# VH/VL substitutions on the Lys68–Arg79 face of TonB

The binder, an antibody Fv, covers a compact patch of Protein TonB from *Acinetobacter*, where a polar, charged loop runs into a helix with a greasier surface. TonB is best known for passing inner-membrane energy to transporters in the outer membrane. Everything below, structures and outcomes alike, was computed by a model that judges interfaces; nothing was measured, and whether any of these designs really binds is unknown.

Target sequence: MQKQTAETTQKSTQQNTSVPEEKFDVSNYKPANKAPPKYPEQALDRRLEGDCTIAYTVNAQGRVENPKAQGDCHPLFVRPALQAAKQFQYQPRKVNGQAVAVQNVKNTFQFRLAGAS

Starting design: VH: EVQLQESGPSLVKPSQTLSLTCSVTGDSDTNNWWSWIRKFPGNKLEYMGYITGSGKRYYHPSLKSRISITRDTSKNQYYLQLNSVTTEDTATYYCARDYLEYWGQGTSVTVSS VL: DIVLTQSPATLSVTPGDSVSLSCRASQSISDYLHWYQQKSHESPRLLIKYVSELESGIPSRFSGSGSGTDFTLSINSVETEDFGMYFCQQMSSLPLTFGGGTKLEIK

Computed backbone of the complex, before any changes:
């Protein structure tokens, strides 16, 4: 005979409780515009392709701060990827009506030649 | 604070293999890349190569037949191996992070009989 | 390999002088040019990245200019701690290459 144990899952029944404010999925935080990076002429000449991931903070005004290329980015793609990331504008994240910074935001720029986009 | 320190022998005989270790303390992002650079007598700097966070390697073409750069990420250590050394490999060897914004203290290596 | 030629090889100045150091690339490197300082028995220290972007903690008397093949590091009112070696470095093409250096010394 199976013993039924009543586990009390206590859900807060406080009125109008919003989603936990500290739970935020950074991977879904996207810029309002995504201008592509400039393909560097030296990379075109050598037919180099690759990915370049830029990590940064998005400040309370929706602007990129402290962008840094991650270590798999070929040196030729670093500058154009940084320049493209610096131009991003985000919708500021708001917590209780106040704009806040978002740490560890990333964007991967893809540099491709053969008609792929 | 991130700190880099090179270690290894200060004297190596011709035809032997030079083996150096770069030990990293402080903080280590797994997405960093690590370079080896050497400075010859007379102040000439030579970029030797790198290893990336995913293990991708690049070697200077003039060293390609003799050089190996490896890592042990569990120890936060990066290794340079240079085979078949000659007196022309006498230099101060540096490791550096990412786009060369952080350098180790350097280790002096003499290749002599 | 991209060759970087620095001139002059040695520059002797009195503290308070303003100086310019030249770096010339054998082919266009756009703005992929960095400047390092190396004092005796020290490791290279990054001063300026991408021609003109001053690294954090570097005094504003340092500045950089140029593009393409011709680049200049300027020091406005040299101070005694500025004496040492200066190297340019290109990041446009592998292998990364350095200039031969300019020694800044007291007159």

Residues are numbered sequentially along each chain, not by an antibody scheme.

On the target's loop, Lys68 carries a positive charge, Asp72 a negative one, and Gln70 and Gly71 offer polar groups and backbone. On the helical side, Pro75, Leu76 and Val78 give a nonpolar surface, flanked by the positive Arg46 and Arg79. In the starting design, VH sat mostly over the loop and VL mostly over the helix. This was the first working design, and each candidate below was compared with the working design of its moment.

## VH S54R

With S54R in CDR-H2, the binder's predicted hold on the target was essentially unchanged. Ser54 had hydrogen-bonded to the target's Asp72, whereas Arg54 came only marginally near it. VH Asn31 picked up a hydrogen bond to Gln70, which may have made up for the loss. The working design stayed as it was.

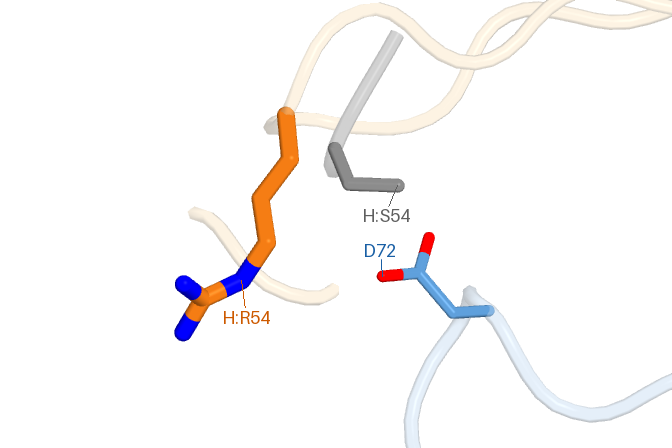
VH S54R beside the target's Asp72, with the old side chain in gray, the new one in orange and the target in blue. Dashes in these pictures mark polar contacts in a single prediction; the text follows the consensus of the predictions, so the two can differ.

## VL Y32F

The sequence containing Y32F, in CDR-L1, was predicted to bind the target more loosely. Tyr32 had hydrogen-bonded to the backbone of Leu76 and packed against Leu76 and Arg79. Phenylalanine keeps the ring but has no hydroxyl, so losing that hydrogen bond is a likely reason. The model did not place Phe32 reliably, so its own contacts are unknown. The substitution was not kept.

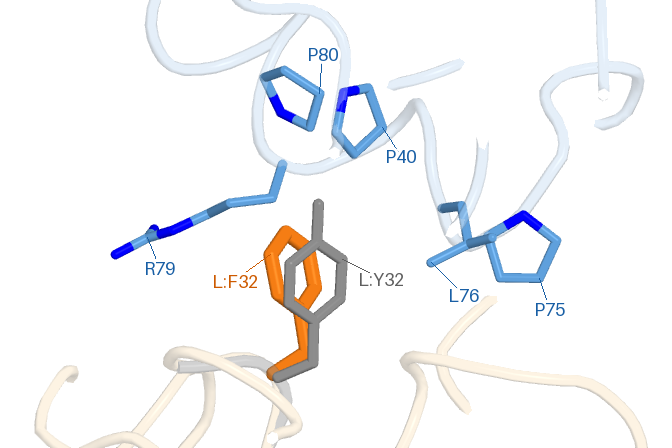
VL Y32F laid onto the earlier pose, near Pro40, Pro75, Leu76, Arg79 and Pro80 of the target.

## VH D29N + VL Y32H + VL Y50N

For the binder in complex with the target, this triple substitution was predicted to be a strongly affinity-reducing change. VH Asp29 had made only slight contact with Gln70. VL Tyr32 had held the Leu76 backbone and packed on Leu76 and Arg79, and VL Tyr50 had packed on Arg79. Two tyrosines gave way to smaller, more polar side chains, which probably cost packing on the helix, but the trial cannot divide the blame. The working design was retained.

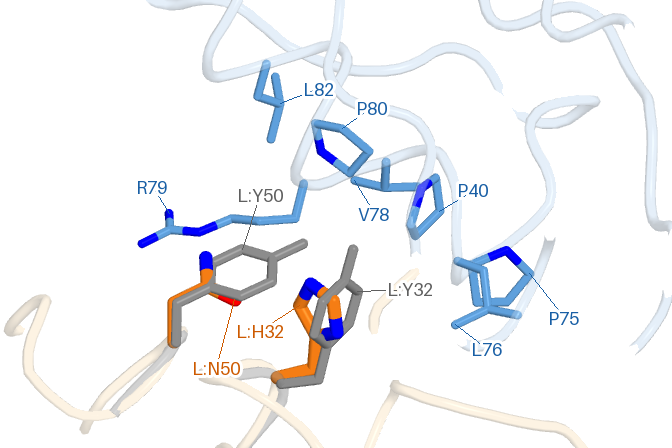
VL Y32H and Y50N laid onto the earlier pose, near Leu76, Val78 and Arg79 of the target.

## VH W33F + VL D31E + VL M91E

Relative to the working design, this combination was predicted to make the binder a much poorer one. VH Trp33 had packed on Gly71 and Pro75, VL Asp31 had formed a salt bridge with Arg79, and VL Met91 had packed on Pro75. Phenylalanine is smaller than tryptophan, and M91E set a charge where a nonpolar side chain had met proline; either could have hurt. D31E kept the charge, and its share is equally unresolved. None of the three was carried forward.

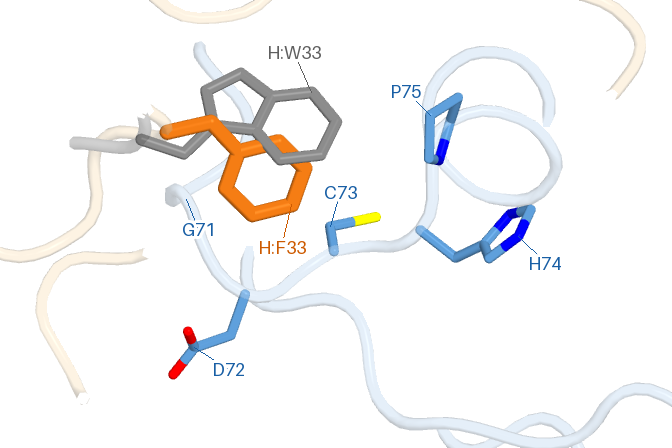
VH W33F laid onto the earlier pose, near Gly71, Asp72, Cys73, His74 and Pro75 of the target.

## VL Y50H

Entry note: the Y50H variant, altered in CDR-L2, was predicted to bind the target far less tightly than the working design. Tyr50 had packed against Arg79. Histidine also has a ring, but a smaller one, and may cover the arginine less well. No trustworthy position for His50 emerged, so this remains an inference. Tyr50 was kept.

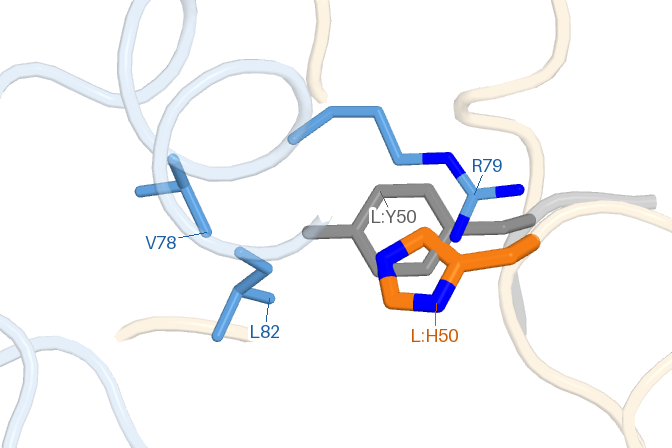
VL Y50H laid onto the earlier pose, near Val78, Arg79 and Leu82 of the target.

## VH N31R

Computationally, the binder carrying N31R in CDR-H1 bound unfavorably compared with the working design. Asn31 had packed on Gln70 and shared a backbone-to-backbone hydrogen bond with Gly71. Arginine is much bulkier and brings a positive charge to a loop that already holds Lys68, which may have disturbed this close fit. The working design did not change.

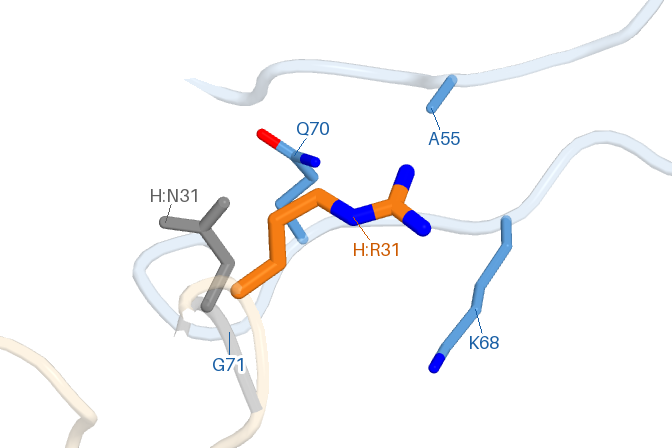
VH N31R laid onto the earlier pose, near Ala55, Lys68, Gln70 and Gly71 of the target.

## VH N31D + VH T52S

With N31D + T52S, the binder's hold on the target was predicted to loosen. Asn31 had its contacts with Gln70 and Gly71, while Thr52, in CDR-H2, had packed on Gly71 and Asp72 and hydrogen-bonded to Asp72. One possible cost is the new negative charge in a region that includes Asp72. Serine keeps the hydroxyl of threonine but drops a methyl group. The pair was tested together, so neither can be singled out, and neither was kept.

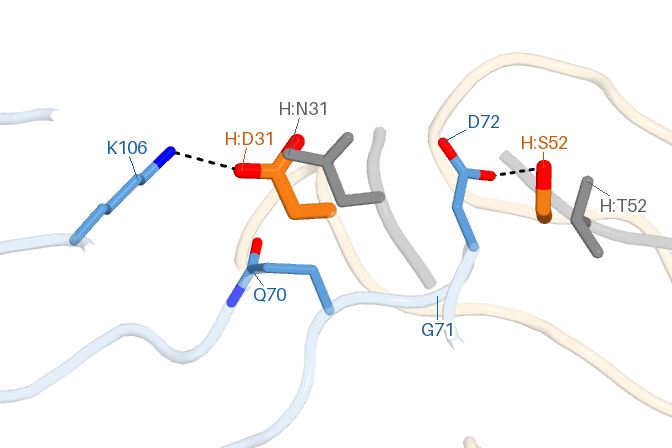
VH N31D and T52S near Gln70, Gly71, Asp72 and Lys106 of the target.

## VL Y50I + VL S93A

The sequence containing Y50I + S93A was predicted to bind the target much more loosely. Tyr50 had packed on Arg79, and Ser93, in CDR-L3, had hydrogen-bonded to Arg46. Isoleucine is nonpolar but has no aromatic ring, and alanine has no hydroxyl to replace serine's, so both contacts were probably weakened. Their separate effects are not known. The working design stood.

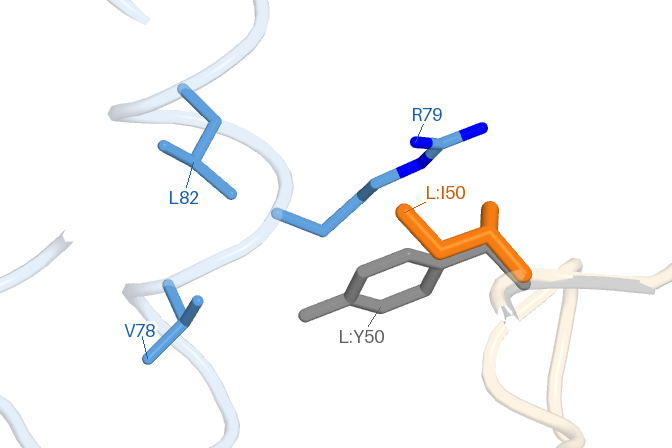
VL Y50I laid onto the earlier pose, near Val78, Arg79 and Leu82 of the target.

## VH Y99N

For the binder in complex with the target, Y99N in CDR-H3 was predicted to be an affinity-reducing change. Tyr99 had packed on Ala69 and Val78, reaching from the loop to the helix. Asparagine is small and polar, a likely poor substitute for an aromatic side chain on these nonpolar residues. Tyr99 was retained.

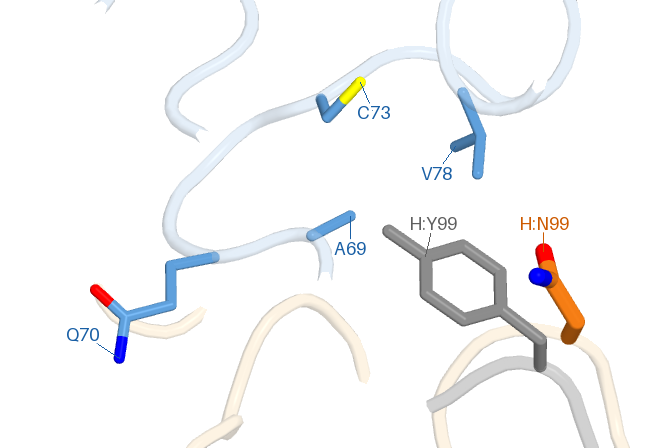
VH Y99N near Ala69, Gln70, Cys73 and Val78 of the target.

## VL Y50T

Relative to the working design, Y50T was predicted to make the binder a much poorer one. Threonine has a hydroxyl, as tyrosine does, but no ring, and it is far smaller. Loss of the packing on Arg79 is again the plausible reason. The substitution was dropped.

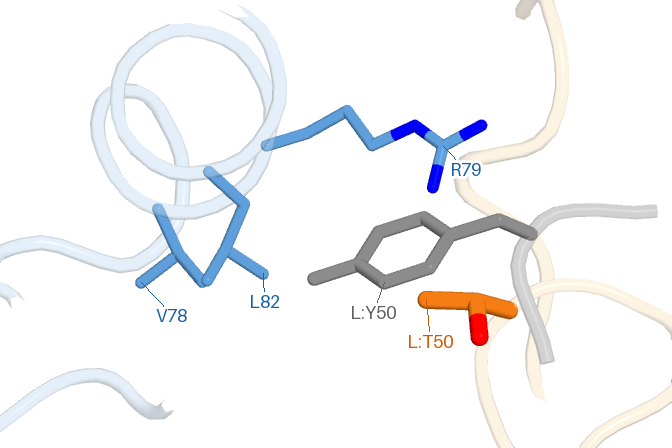
VL Y50T near Val78, Arg79 and Leu82 of the target.

## VH D98G + VL L94E

Entry note: the D98G + L94E variant was predicted to bind the target about as tightly as the working design. VH Asp98 had formed a salt bridge with Lys68, and Gly98 made no lasting contact. VL Leu94 had only grazed His74, while Glu94 formed a salt bridge with Arg46. VH Asn32 also lost its hydrogen bond to Lys68, and VH Tyr99 its packing on Ala69. The new salt bridge may have offset these losses. The working design was left alone.

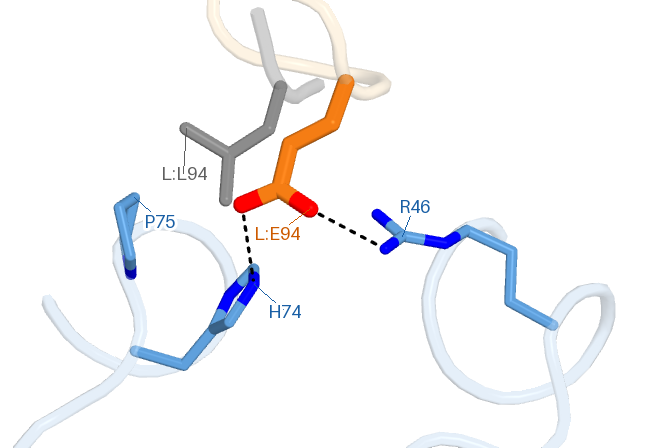
VL L94E near Arg46, His74 and Pro75 of the target.

## VH N32V + VH T52S

Computationally, the binder carrying N32V + T52S bound far more favorably than the working design. Asn32 had hydrogen-bonded to Lys68; Val32 gave that up for slight contact with Gly71. Ser52 kept the hydrogen bond to Asp72 but not the packing of Thr52. Elsewhere, VH Gly53 gained a backbone-to-backbone hydrogen bond with Gly71, and VH Tyr99 packed on Cys73. A closer fit to the loop may explain the gain, though not which substitution brought it. Both went into the new working design.

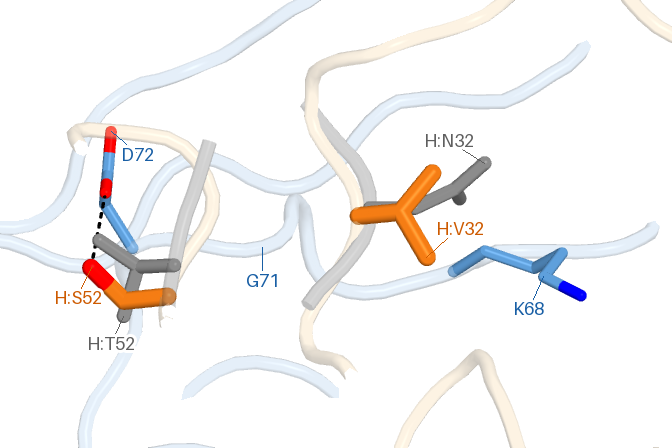
VH N32V and T52S near Lys68, Gly71 and Asp72 of the target.

## VL Y50P

With Y50P, the binder's predicted hold on the target loosened greatly. Tyr50 still packed on Arg79 in the new working design. Proline is small, rigid and not aromatic, so it probably could not replace that packing. Tyr50 stayed.

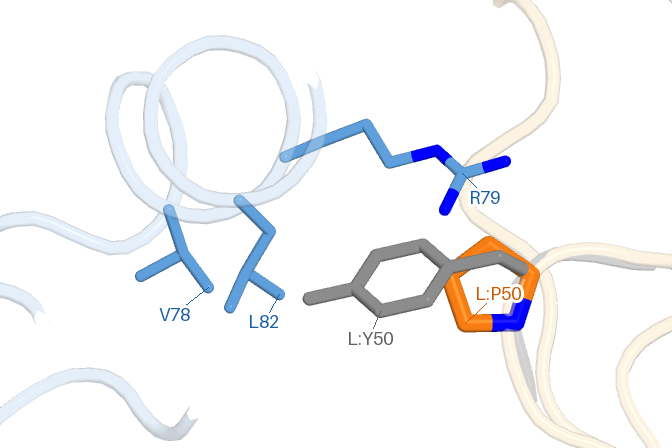
VL Y50P laid onto the earlier pose, near Val78, Arg79 and Leu82 of the target.

## VH N31D

The sequence containing N31D, now tested on a background with Val32 and Ser52, was predicted to bind the target more tightly. Asp31 kept the packing on Gln70 and the hydrogen bonds to the Gly71 backbone, but lost the side-chain hydrogen bond to Gln70 and sat near the like-charged Asp72. VL Tyr32 also stopped packing on Arg79. These contacts do not explain the improvement. N31D joined the working design.

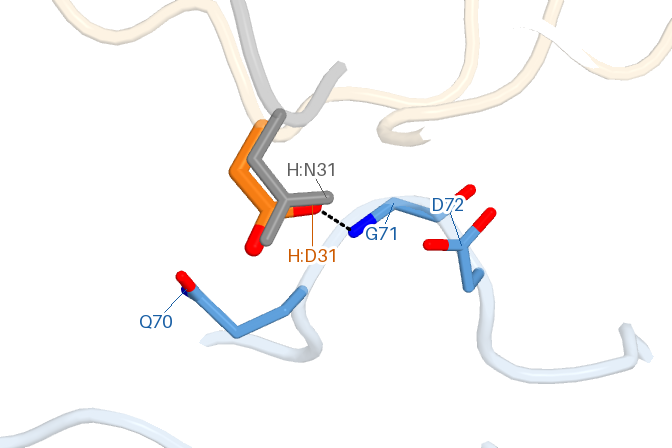
VH N31D near Gln70, Gly71 and Asp72 of the target.

## VH S54G + VH Y99N + VL Y50V

For the binder in complex with the target, this triple substitution was predicted to be a strongly affinity-reducing change. VH Ser54 had hydrogen-bonded to Asp72 through both backbone and side chain. VH Tyr99 had hydrogen-bonded to the backbone of Gln70 and Cys73 and packed on Cys73, Pro75 and Val78, and VL Tyr50 had packed on Arg79. All three replacements are smaller, and two remove an aromatic ring, so lost packing is a fair guess. The individual shares are unresolved, and nothing was carried forward.

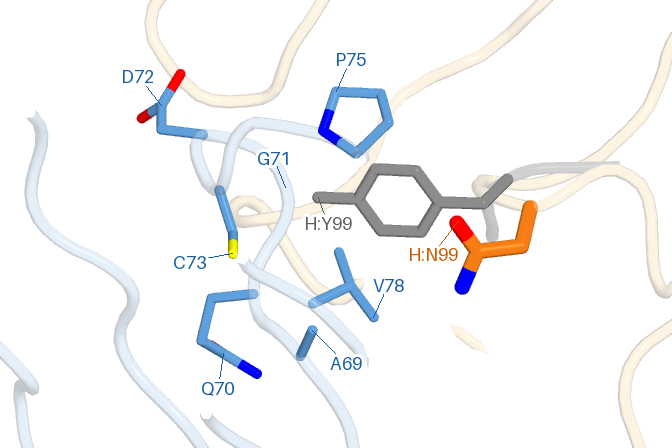
VH Y99N laid onto the earlier pose, near Gln70, Cys73, Pro75 and Val78 of the target.

## VH W34F + VL M91Q + VL S93Q

Relative to the working design, this combination was predicted to make the binder a better one. VH position 34 had no lasting target contact before or after. VL Gln91 kept the packing of Met91 on Pro75 and added a hydrogen bond to that residue's backbone, a plausible source of the gain. VL Gln93, however, lost Ser93's hydrogen bond to Arg46 and came only slightly near it. All three substitutions were adopted together.

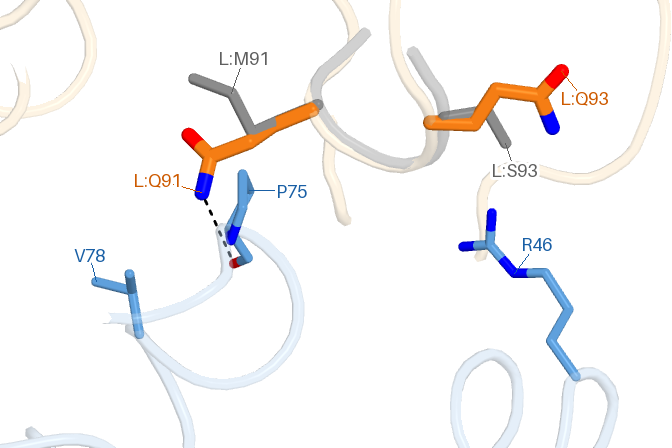
VL M91Q and S93Q near Arg46, Pro75 and Val78 of the target.

## The final design

The best design overall was this last working design, carrying VH N31D, N32V, W34F and T52S with VL M91Q and S93Q. It was predicted to bind far better than the starting design.

Final design: VH: EVQLQESGPSLVKPSQTLSLTCSVTGDSDTDVWFSWIRKFPGNKLEYMGYISGSGKRYYHPSLKSRISITRDTSKNQYYLQLNSVTTEDTATYYCARDYLEYWGQGTSVTVSS VL: DIVLTQSPATLSVTPGDSVSLSCRASQSISDYLHWYQQKSHESPRLLIKYVSELESGIPSRFSGSGSGTDFTLSINSVETEDFGMYFCQQQSQLPLTFGGGTKLEIK

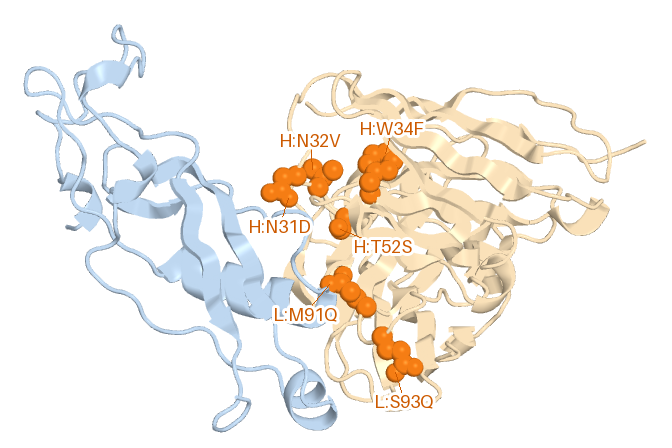
The whole final complex, with the target in pale blue, the binder in pale orange and the side chains that differ from the start as orange spheres.

## What this target wants from a binder

The predictions most clearly favor tyrosine at VL 50, against Arg79. Histidine, threonine and proline each did far worse alone, and asparagine, isoleucine and valine appeared only in combinations that did far worse. A large aromatic side chain seems to be needed there. Tyrosine is also favored at VL 32, where phenylalanine alone was worse, and at VH 99, where asparagine alone was worse.

Over the Gln70–Asp72 loop, the predictions favor small or modest side chains. At VH 31, arginine was worse; aspartate lost alongside T52S in the starting design but helped once Val32 and Ser52 were in place, so its value appears to depend on its neighbors. Serine at VH 52 can keep the bond to Asp72. VH 54 tolerated arginine in the starting design, and glycine there was tried only in a losing combination.

Against Pro75, VL 91 appears to suit a side chain that can both pack and hydrogen-bond, such as glutamine, while glutamate is doubtful. Trp33 in VH and Asp31 in VL are worth keeping, though each was challenged only in company. Acidic side chains suit Lys68, Arg46 and Arg79, yet the salt bridge from VH Asp98 to Lys68 could be lost without a predicted penalty when VL Glu94 reached Arg46. What to avoid, on these predictions, is trimming the tyrosines or crowding the loop at VH 31.